Target, a GNAT family N-acetyltransferase from Enterobacterales: MGIQFRLAHASDVEAIFDVRTSVTENHLSRKEMQQMGITEATIAAMIAQGPCAWVAIDNGKIVGFSMILTDEGCLFSACVVPDYENKGIGRGLVSAAETELFKHHQIA

Starting binder, a nanobody of 116 residues: QVQLVESGGGLVQPGGRLRLSCAASGFPFPFHRMQWYRQSPGTERELVAAIRAGDGGTDYGDSVKGRFTISRDNAKTTVYLEMNSLKPEDTATYYCSARIRGRNYWGRGTQVTVSS

Computed backbone of the complex, before any changes:
Amino acid sequence: MGIQFRLAHASDVEAIFDVRTSVTENHLSRKEMQQMGITEATIAAMIAQGPCAWVAIDNGKIVGFSMILTDEGCLFSACVVPDYENKGIGRGLVSAAETELFKHHQIA
Amino acid sequence: QVQLVESGGGLVQPGGRLRLSCAASGFPFPFHRMQWYRQSPGTERELVAAIRAGDGGTDYGDSVKGRFTISRDNAKTTVYLEMNSLKPEDTATYYCSARIRGRNYWGRGTQVTVSS
Repeated sequence: MGIQFRLAHASDVEAIFDVRTSVTENHLSRKEMQQMGITEATIAAMIAQGPCAWVAIDNGKIVGFSMILTDEGCLFSACVVPDYENKGIGRGLVSAAETELFKHHQIA
Repeated sequence: QVQLVESGGGLVQPGGRLRLSCAASGFPFPFHRMQWYRQSPGTERELVAAIRAGDGGTDYGDSVKGRFTISRDNAKTTVYLEMNSLKPEDTATYYCSARIRGRNYWGRGTQVTVSS
């Protein structure tokens, strides 16, 4: 697969929410996330403040994402759209996130 | 506009119980560590209890271990402190705190008074 992994930009947030709402396991609607303070605006602000999320891209389309909790130093989530599951994309998203986590552990 | 609103404080006798609540808003609550601190007049604020985002792991100050329990409800964006076997030394203003990108944000506090 020609899957690219890169750091998320604030402009990716709509697609990240599309991925998050596309999964059946541990599904959350946008409304359920909004009730918990998780909105496109709050996630875009987090992304703008520093590295915390990564995207997997196939032909310009975001098909997965991962996020870390910088204050906790841990992986928070990794999601892949159903049609792209079981192709190693989740592992790639986790690997990208863990590279950033390693930087924080060396400093702290 | 982070908001943290504590409630559940009051006057209670030694050996008593109280449950504090902190309603949170203005940030993605499930992503952030939540904490309870307390402060008596003339002292520094001290950590009482913390609960991590993600796995929900907890930490407690030595003086409250075994007596206090922190918990959180992400769907209600609320953190709790269950306080049992209260002692006069637990008398303080209790503050809810959210740790967001390495900084603590604070509520206004709720007073707990343990007195015969």

Residues are numbered sequentially along each chain, without an antibody numbering scheme. The site on the target comprised a largely hydrophobic patch (Met36, Ile38, Thr42, Ile43, Met46, Met67, Leu69 and Phe76) and the polar Gln49, Asp71 and Glu72. Initially, the binder's CDR1 lay on the patch, CDR2 met Glu72, and CDR3 reached Gln49 and Asp71.

All structures and binding effects described here were computed, and none was measured. Each variant carried two binder substitutions and was compared with the current lead, at first the starting binder.

## Variant 1: positions 30 and 101

Pro30 to Ala (CDR1) was paired with Arg101 to Asn (CDR3). The proline had rested on target Met36 and Ile38, while the arginine lay against Gln49 and hydrogen-bonded through its backbone to Asp71. As a result of these substitutions, much predicted affinity was lost. No reliable pose emerged, leaving the cause unresolved.

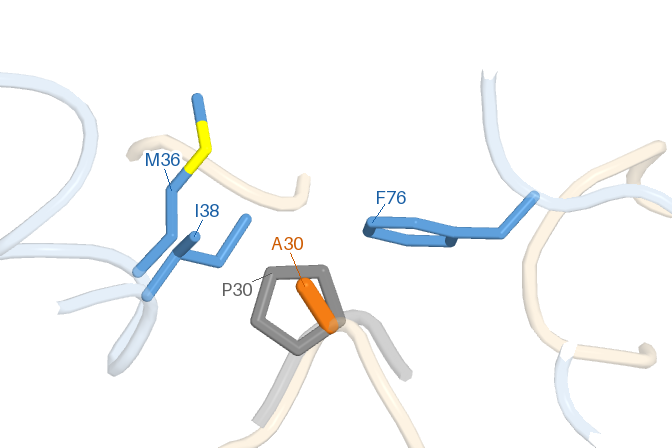
Pro30 to Ala near target Met36, Ile38 and Phe76, with the old side chain gray, the new one orange and target residues blue. Only one of the repeated predictions is pictured each time, with dashes for its possible hydrogen bonds; the text goes by what most predictions agree on, which may be fewer bonds.

## Variant 2: positions 31 and 101

Phe31 to Tyr (CDR1) accompanied Arg101 to Lys. Phe31 had nestled among target Ile38, Ile43, Met46, Met67, Leu69 and Phe76, with Arg101 at Gln49 and Asp71. This variant was expected to show far weaker binding than the current lead. It could not be placed with confidence; a hydroxyl may be costly in such nonpolar surroundings.

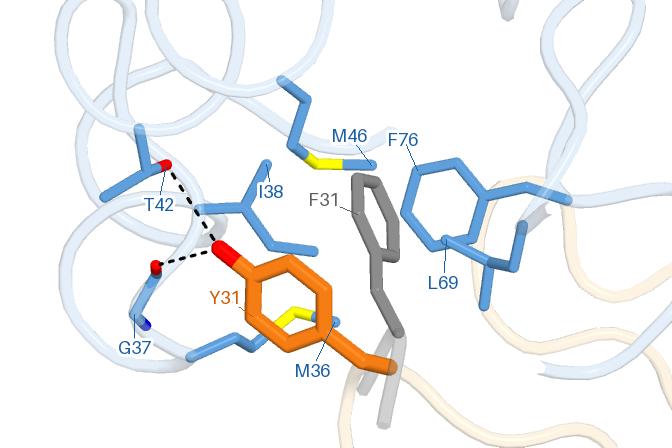
Phe31 to Tyr among target residues including Ile38, Met46, Leu69 and Phe76.

## Variant 3: positions 54 and 101

Gly54 to Met (CDR2) was combined with Arg101 to Asn. Gly54 had only grazed target Leu69 and Phe76, while Arg101 met Gln49 and Asp71. Against the target, the variant performed better in prediction and became the current lead.

Met54 packed against target Met36, Ile38 and Phe76, plausibly covering hydrophobic surface that glycine could not. Asn101 kept the Asp71 bond and added one to the Gln49 backbone. Binder Pro28 exchanged Ile38 for Ala45, Met46 and Gln49, while binder Phe29 and Pro30 lost their contacts with Met36.

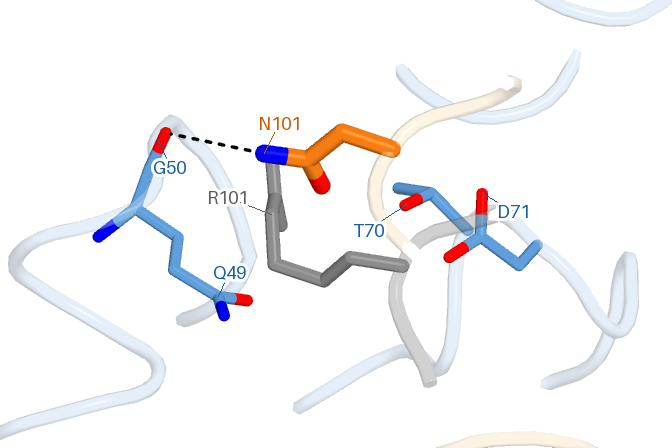
Arg101 to Asn beside target Gln49 and Asp71.

## Variant 4: positions 28 and 99

Pro28 to Lys (CDR1) came with Arg99 to Lys (CDR3). Pro28 had sat against target Thr42, Ala45, Met46 and Gln49, and Arg99 against Asp71. Once these substitutions were made, the modelled binder gripped far more loosely. Its position was uncertain, perhaps because a flexible, charged lysine poorly replaces a compact ring against a helix.

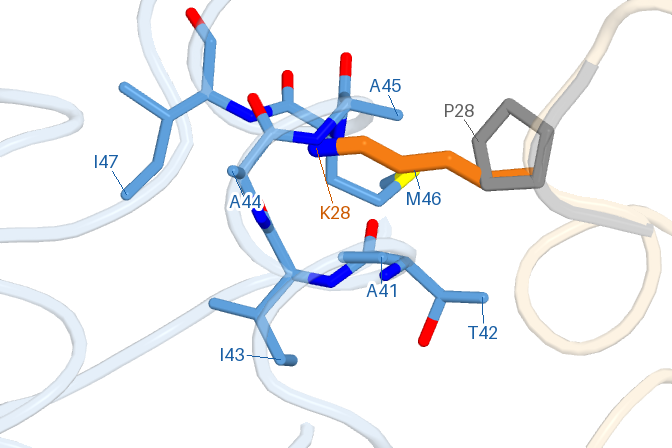
Pro28 to Lys, overlaid on the earlier pose, beside target Thr42, Ala45 and Met46.

## Variant 5: positions 99 and 101

Arg99 to Tyr was joined by Asn101 to Ser. Arg99 had leaned on target Asp71, and Asn101 had bonded to Gln49 and Asp71. With this pair, the binder was predicted to grip better, and it became the current lead.

Tyr99 packed on Asp71, and Ser101 retained only the backbone bond to it. Binder Arg52 lost its packing and salt bridge with target Glu72. The contacts therefore did not explain the gain.

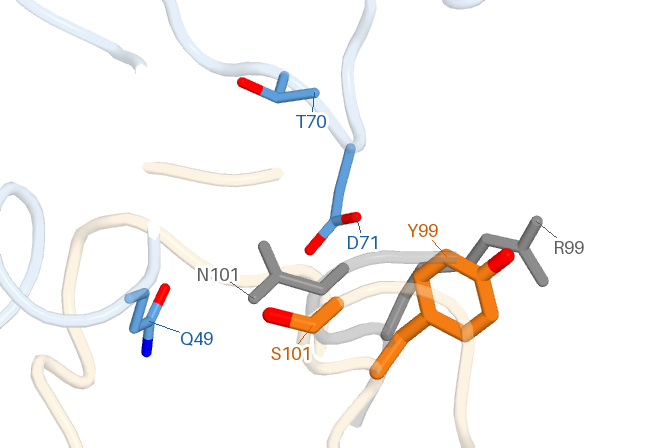
Asn101 to Ser and Arg99 to Tyr near target Gln49, Thr70 and Asp71.

## Variant 6: positions 52 and 57

In CDR2, Arg52 to His was paired with Gly57 to Arg. Arg52 had brushed target Glu72, and Gly57 had no consistent partner. These substitutions were expected to leave the complex about as strong, and the lead was retained. His52 packed against Glu72 and hydrogen-bonded to it, apparently to little net effect, while Arg57 found no lasting contact.

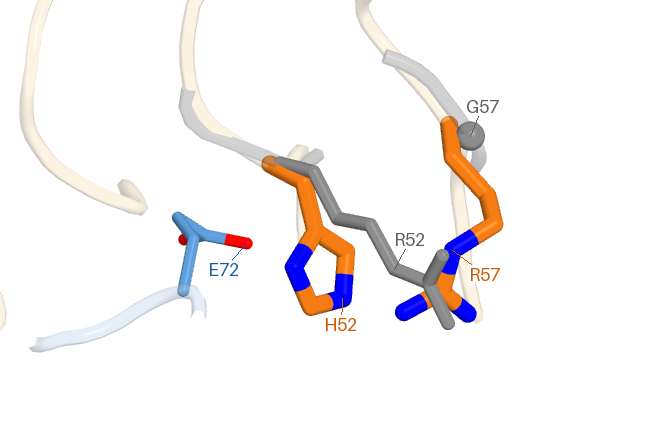
Arg52 to His and Gly57 to Arg, shown with target Glu72.

## Variant 7: positions 54 and 101

Met54 to Ile accompanied Ser101 to Asn. Met54 had covered target Met36, Ile38 and Phe76, and the Ser101 backbone had bonded to Asp71. As a result of the pair, computed affinity fell.

Ile54 touched Leu69 and Phe76 but missed Met36 and Ile38, and binder Ala53 left target Glu72. Asn101 kept the backbone bond. The shorter, branched isoleucine probably lacked methionine's reach.

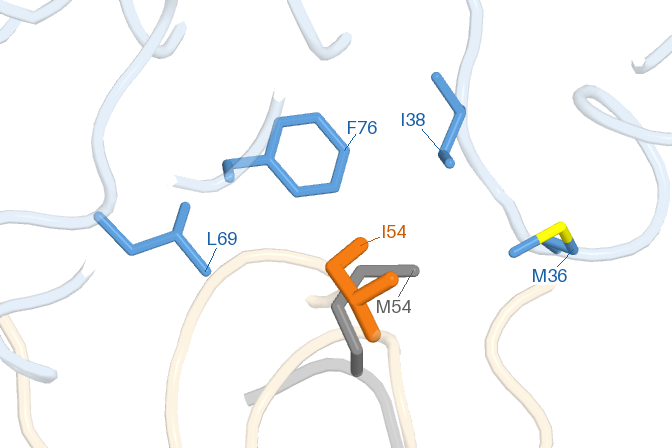
Met54 to Ile among target Met36, Ile38, Leu69 and Phe76.

## Variant 8: positions 28 and 33

In CDR1, Pro28 to Phe was combined with Arg33 to Phe. Pro28 had lain along the target helix from Thr42 to Gln49, and Arg33 had formed a salt bridge with Glu72. The variant was expected to bind much more weakly than the current lead. No dependable pose was found; crowding at the helix or loss of the charge pair could have been responsible.

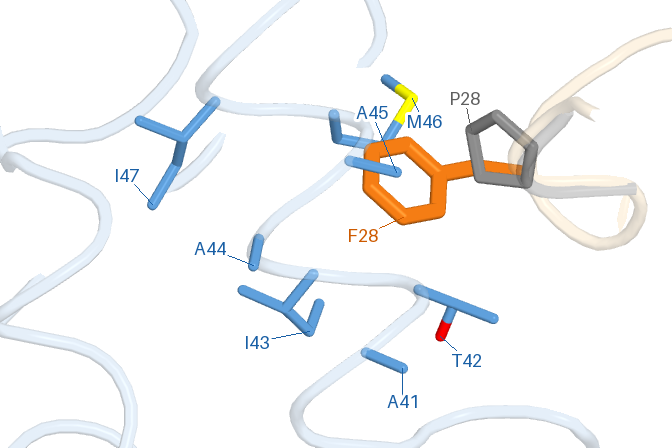
Pro28 to Phe, overlaid on the earlier pose, beside target Thr42, Ala45 and Met46.

## Variant 9: positions 99 and 101

Tyr99 to Arg came with Ser101 to His, both at residues that had contacted target Asp71. Against the target, the variant performed worse in prediction than the current lead.

Arg99 only skimmed Asp71, whereas His101 kept the backbone bond and added packing and a hydrogen bond with Gln49. Binder Arg52 regained Glu72, but binder His32 left Met46. The lost packing may have outweighed the additions.

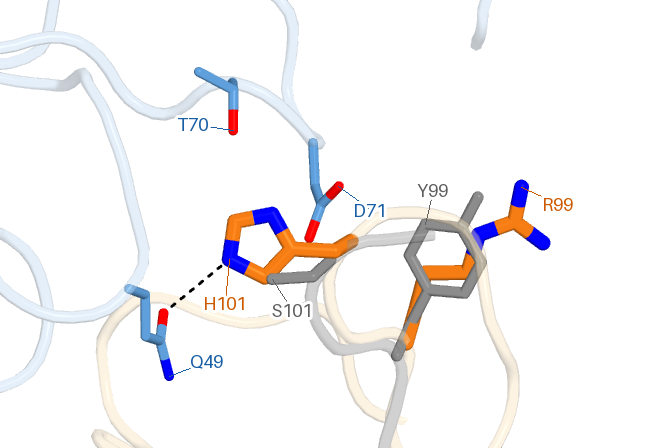
Ser101 to His and Tyr99 to Arg near target Gln49, Thr70 and Asp71.

## Variant 10: positions 31 and 52

Phe31 to Trp was paired with Arg52 to Asn. Phe31 had packed among target Ile38, Thr42, Ile43, Met46, Leu69 and Phe76, while Arg52 scarcely reached Glu72. Once both were replaced, the modelled grip was far looser. The binder had no well-defined placement, possibly because the larger indole did not fit the pocket.

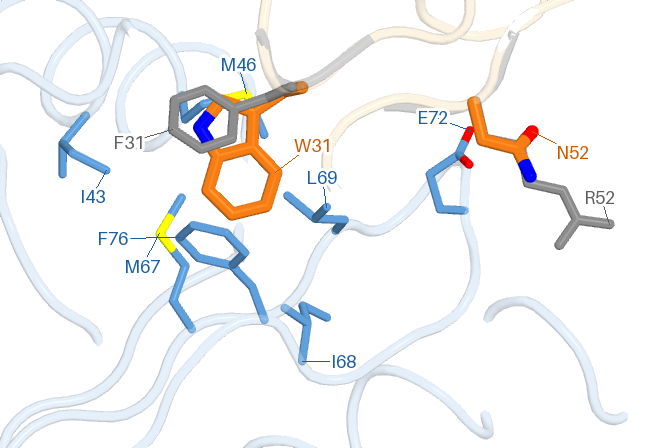
Phe31 to Trp and Arg52 to Asn, overlaid on the earlier pose, with target residues including Met46, Glu72 and Phe76.

## Variant 11: positions 32 and 54

His32 to Phe (CDR1) accompanied Met54 to Val. His32 had packed on target Met46 and hydrogen-bonded to Gln49, and Met54 had spanned Met36, Ile38 and Phe76. With these substitutions, the binder was predicted to grip less well.

The pose shifted, with CDR1 resuming its starting contacts at Met36 and Ile38. Phe32 kept Met46 but could not bond to Gln49. Val54 instead met Leu69 and Cys74, and its backbone bonded to Glu72. Either the missing polar group or the shorter reach could explain the decline.

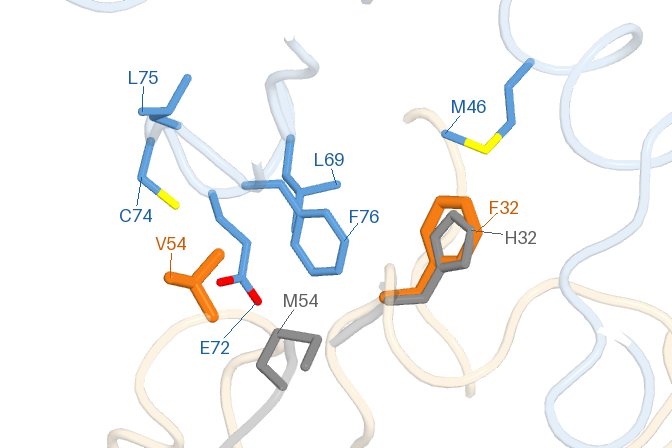
Met54 to Val and His32 to Phe, with the old binder overlaid on the new pose, near target Met46, Leu69, Glu72 and Cys74.

## Variant 12: positions 32 and 100

His32 to Ser was combined with Ile100 to Gln (CDR3). His32 had engaged target Met46 and Gln49, while Ile100 lightly touched Gln49 and Asp71. The pair was expected to weaken the complex greatly. No trustworthy pose resulted; serine may have been too small to serve both of histidine's partners.

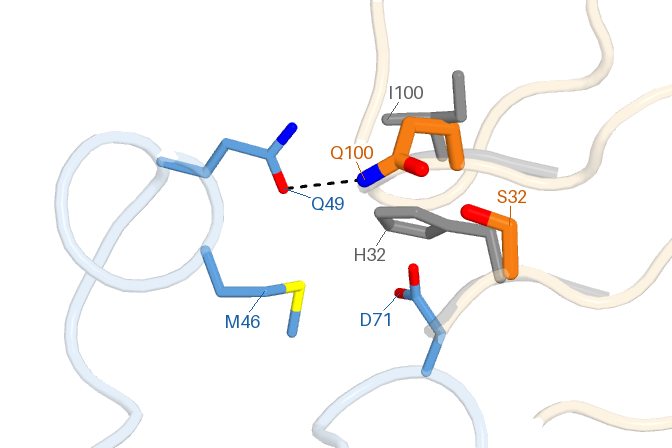
His32 to Ser and Ile100 to Gln near target Met46, Gln49 and Asp71.

## Variant 13: positions 30 and 100

Pro30 to Ala came with Ile100 to Phe. Pro30 had by now rested on target Gly37, and Ile100 at the fringe of Gln49 and Asp71. As a result of these substitutions, predicted affinity dropped steeply. The pose was unreliable, and such sparse original contacts offered no explanation.

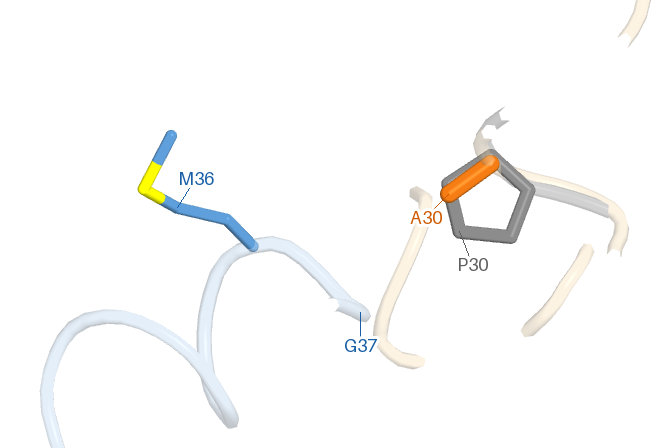
Pro30 to Ala, overlaid on the earlier pose, beside target Met36 and Gly37.

## Variant 14: positions 52 and 102

Arg52 to Glu was paired with Gly102 to Pro (CDR3). Arg52 had grazed target Glu72, and the Gly102 backbone had hydrogen-bonded to Asp71. This variant was expected to show far weaker binding than the current lead. It lacked a credible pose. Glutamate could repel Glu72, and proline has no backbone NH to offer Asp71, so either might have sufficed.

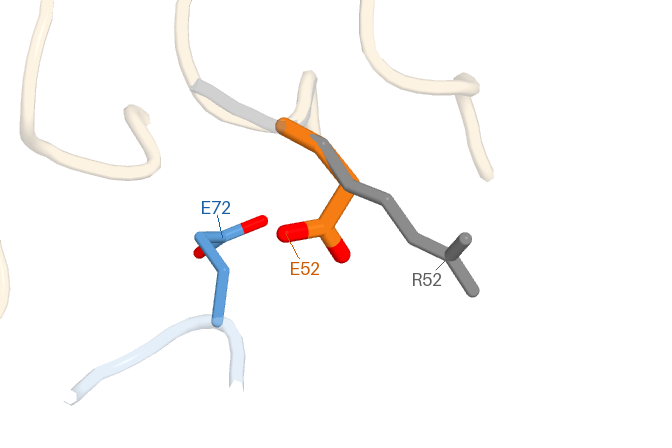
Arg52 to Glu, overlaid on the earlier pose, beside target Glu72.

## Variant 15: positions 31 and 100

Phe31 to Tyr accompanied Ile100 to Asn. Phe31 had occupied the target's hydrophobic pocket, while Ile100 made glancing contact with Gln49 and Asp71. Against the target, the modelled variant performed worse than the current lead.

The binder shifted, partly restoring CDR1's starting contacts. Tyr31 stayed in the pocket, gaining Met67 but losing Thr42 and Leu69, and Asn100 only brushed Met46, Leu69 and Asp71. Accommodating the hydroxyl may have forced the movement.

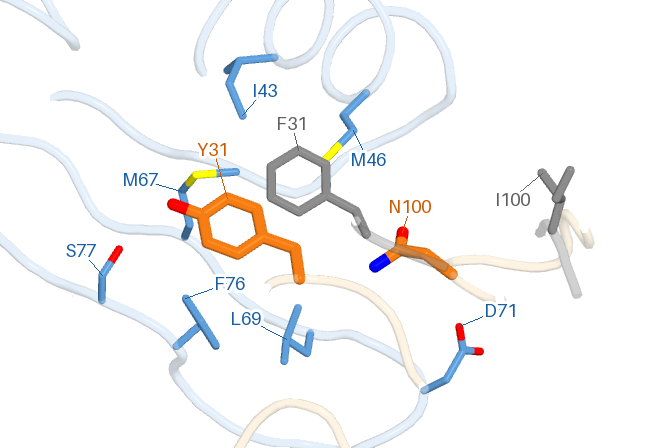
Phe31 to Tyr and Ile100 to Asn among target residues including Met46, Met67, Asp71 and Phe76.

## Variant 16: positions 33 and 99

Arg33 to Pro was combined with Tyr99 to Ser. Arg33 had been salt-bridged to target Glu72, and Tyr99 had lain against Asp71. Once these substitutions were made, the predicted grip was much looser.

Pro33 packed on Asp71 and Glu72, Ser99 hardly reached Asp71, and binder Arg52 settled against Glu72. The new packing presumably could not replace the charge pair and the aromatic ring.

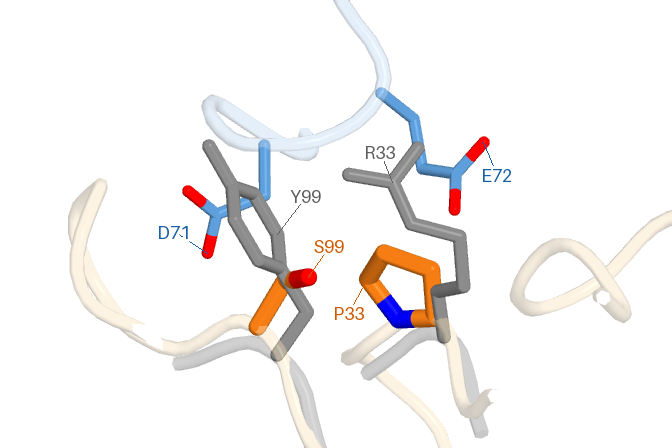
Arg33 to Pro and Tyr99 to Ser beside target Asp71 and Glu72.

## Variant 17: positions 32 and 99

His32 to Tyr came with Tyr99 to Arg. His32 had contacted target Met46 and Gln49, and Tyr99 had packed on Asp71. With this pair, the modelled binder gripped far worse.

Tyr32 preserved both contacts and added Asp71, binder Arg33 gained a backbone bond to Glu72, and Arg99 again only skimmed Asp71. The contacts did not account for so large a loss.

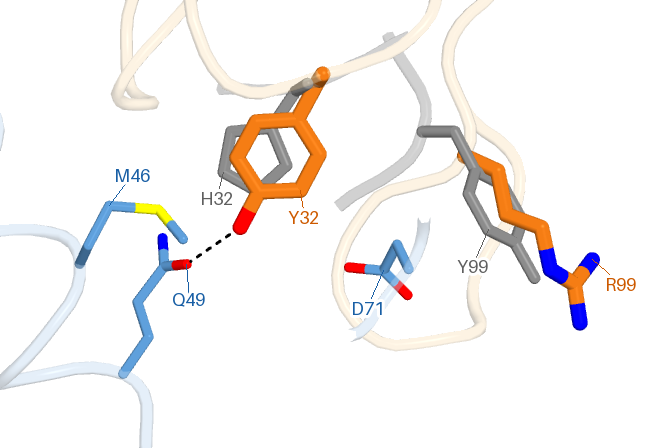
His32 to Tyr and Tyr99 to Arg near target Met46, Gln49 and Asp71.

## Variant 18: positions 30 and 101

Pro30 to Ala was paired with Ser101 to Val. Pro30 had touched target Gly37, and the Ser101 backbone had bonded to Asp71. These substitutions were expected to strengthen the complex, and the variant became the current lead.

Ala30 still touched Gly37, while Val101 kept the backbone bond and added packing against Gln49, a plausible source of the gain. The tolerance of Ala30 here suggested that its effect in variants 1 and 13 had depended on the accompanying substitution or the background.

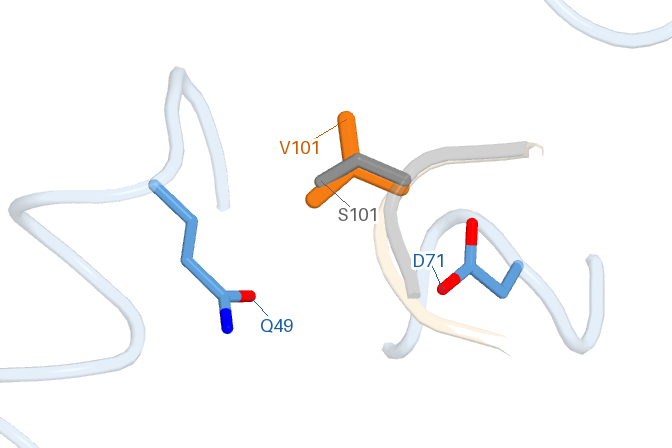
Ser101 to Val beside target Gln49 and Asp71.

## The final design

Variant 18 was the best design overall: QVQLVESGGGLVQPGGRLRLSCAASGFPFAFHRMQWYRQSPGTERELVAAIRAMDGGTDYGDSVKGRFTISRDNAKTTVYLEMNSLKPEDTATYYCSAYIVGRNYWGRGTQVTVSS

It differed from the start by Pro30 to Ala, Gly54 to Met, Arg99 to Tyr and Arg101 to Val, and was predicted to bind far better, with a confidently modelled interface. There, binder His32 also hydrogen-bonded to target Asp71, and binder Arg52 formed a salt bridge with Glu72.

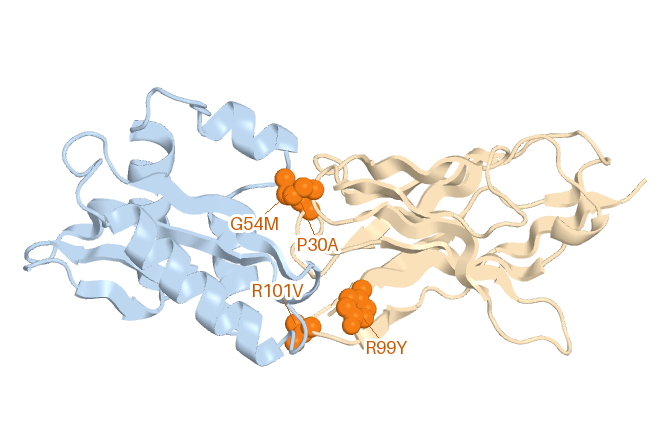
The whole final complex, with the target pale blue, the binder pale orange and side chains that differ from the start as orange spheres.

## What the target favored

Because substitutions came in pairs, individual preferences remain inferences. On the target's hydrophobic patch, the predictions favored a compact proline at binder position 28, phenylalanine in the pocket at 31, and a long, flexible methionine at 54 reaching Met36, Ile38 and Phe76. Histidine suited 32, combining packing on Met46 with hydrogen bonding to Gln49.

At the acidic edge, they favored tyrosine at binder position 99 against target Asp71, and backbone bonds to that residue from 101 and 102, best with valine and glycine respectively. Near target Glu72, they favored arginine at 33 and arginine or histidine at 52.

The predictions argued against lysine or phenylalanine at binder position 28, larger or more polar rings at 31, shorter branched residues at 54, glutamate at 52 and proline at 102. Every variant replacing binder His32, Arg33 or Ile100 also fared worse, although Ile100 made little contact with the target.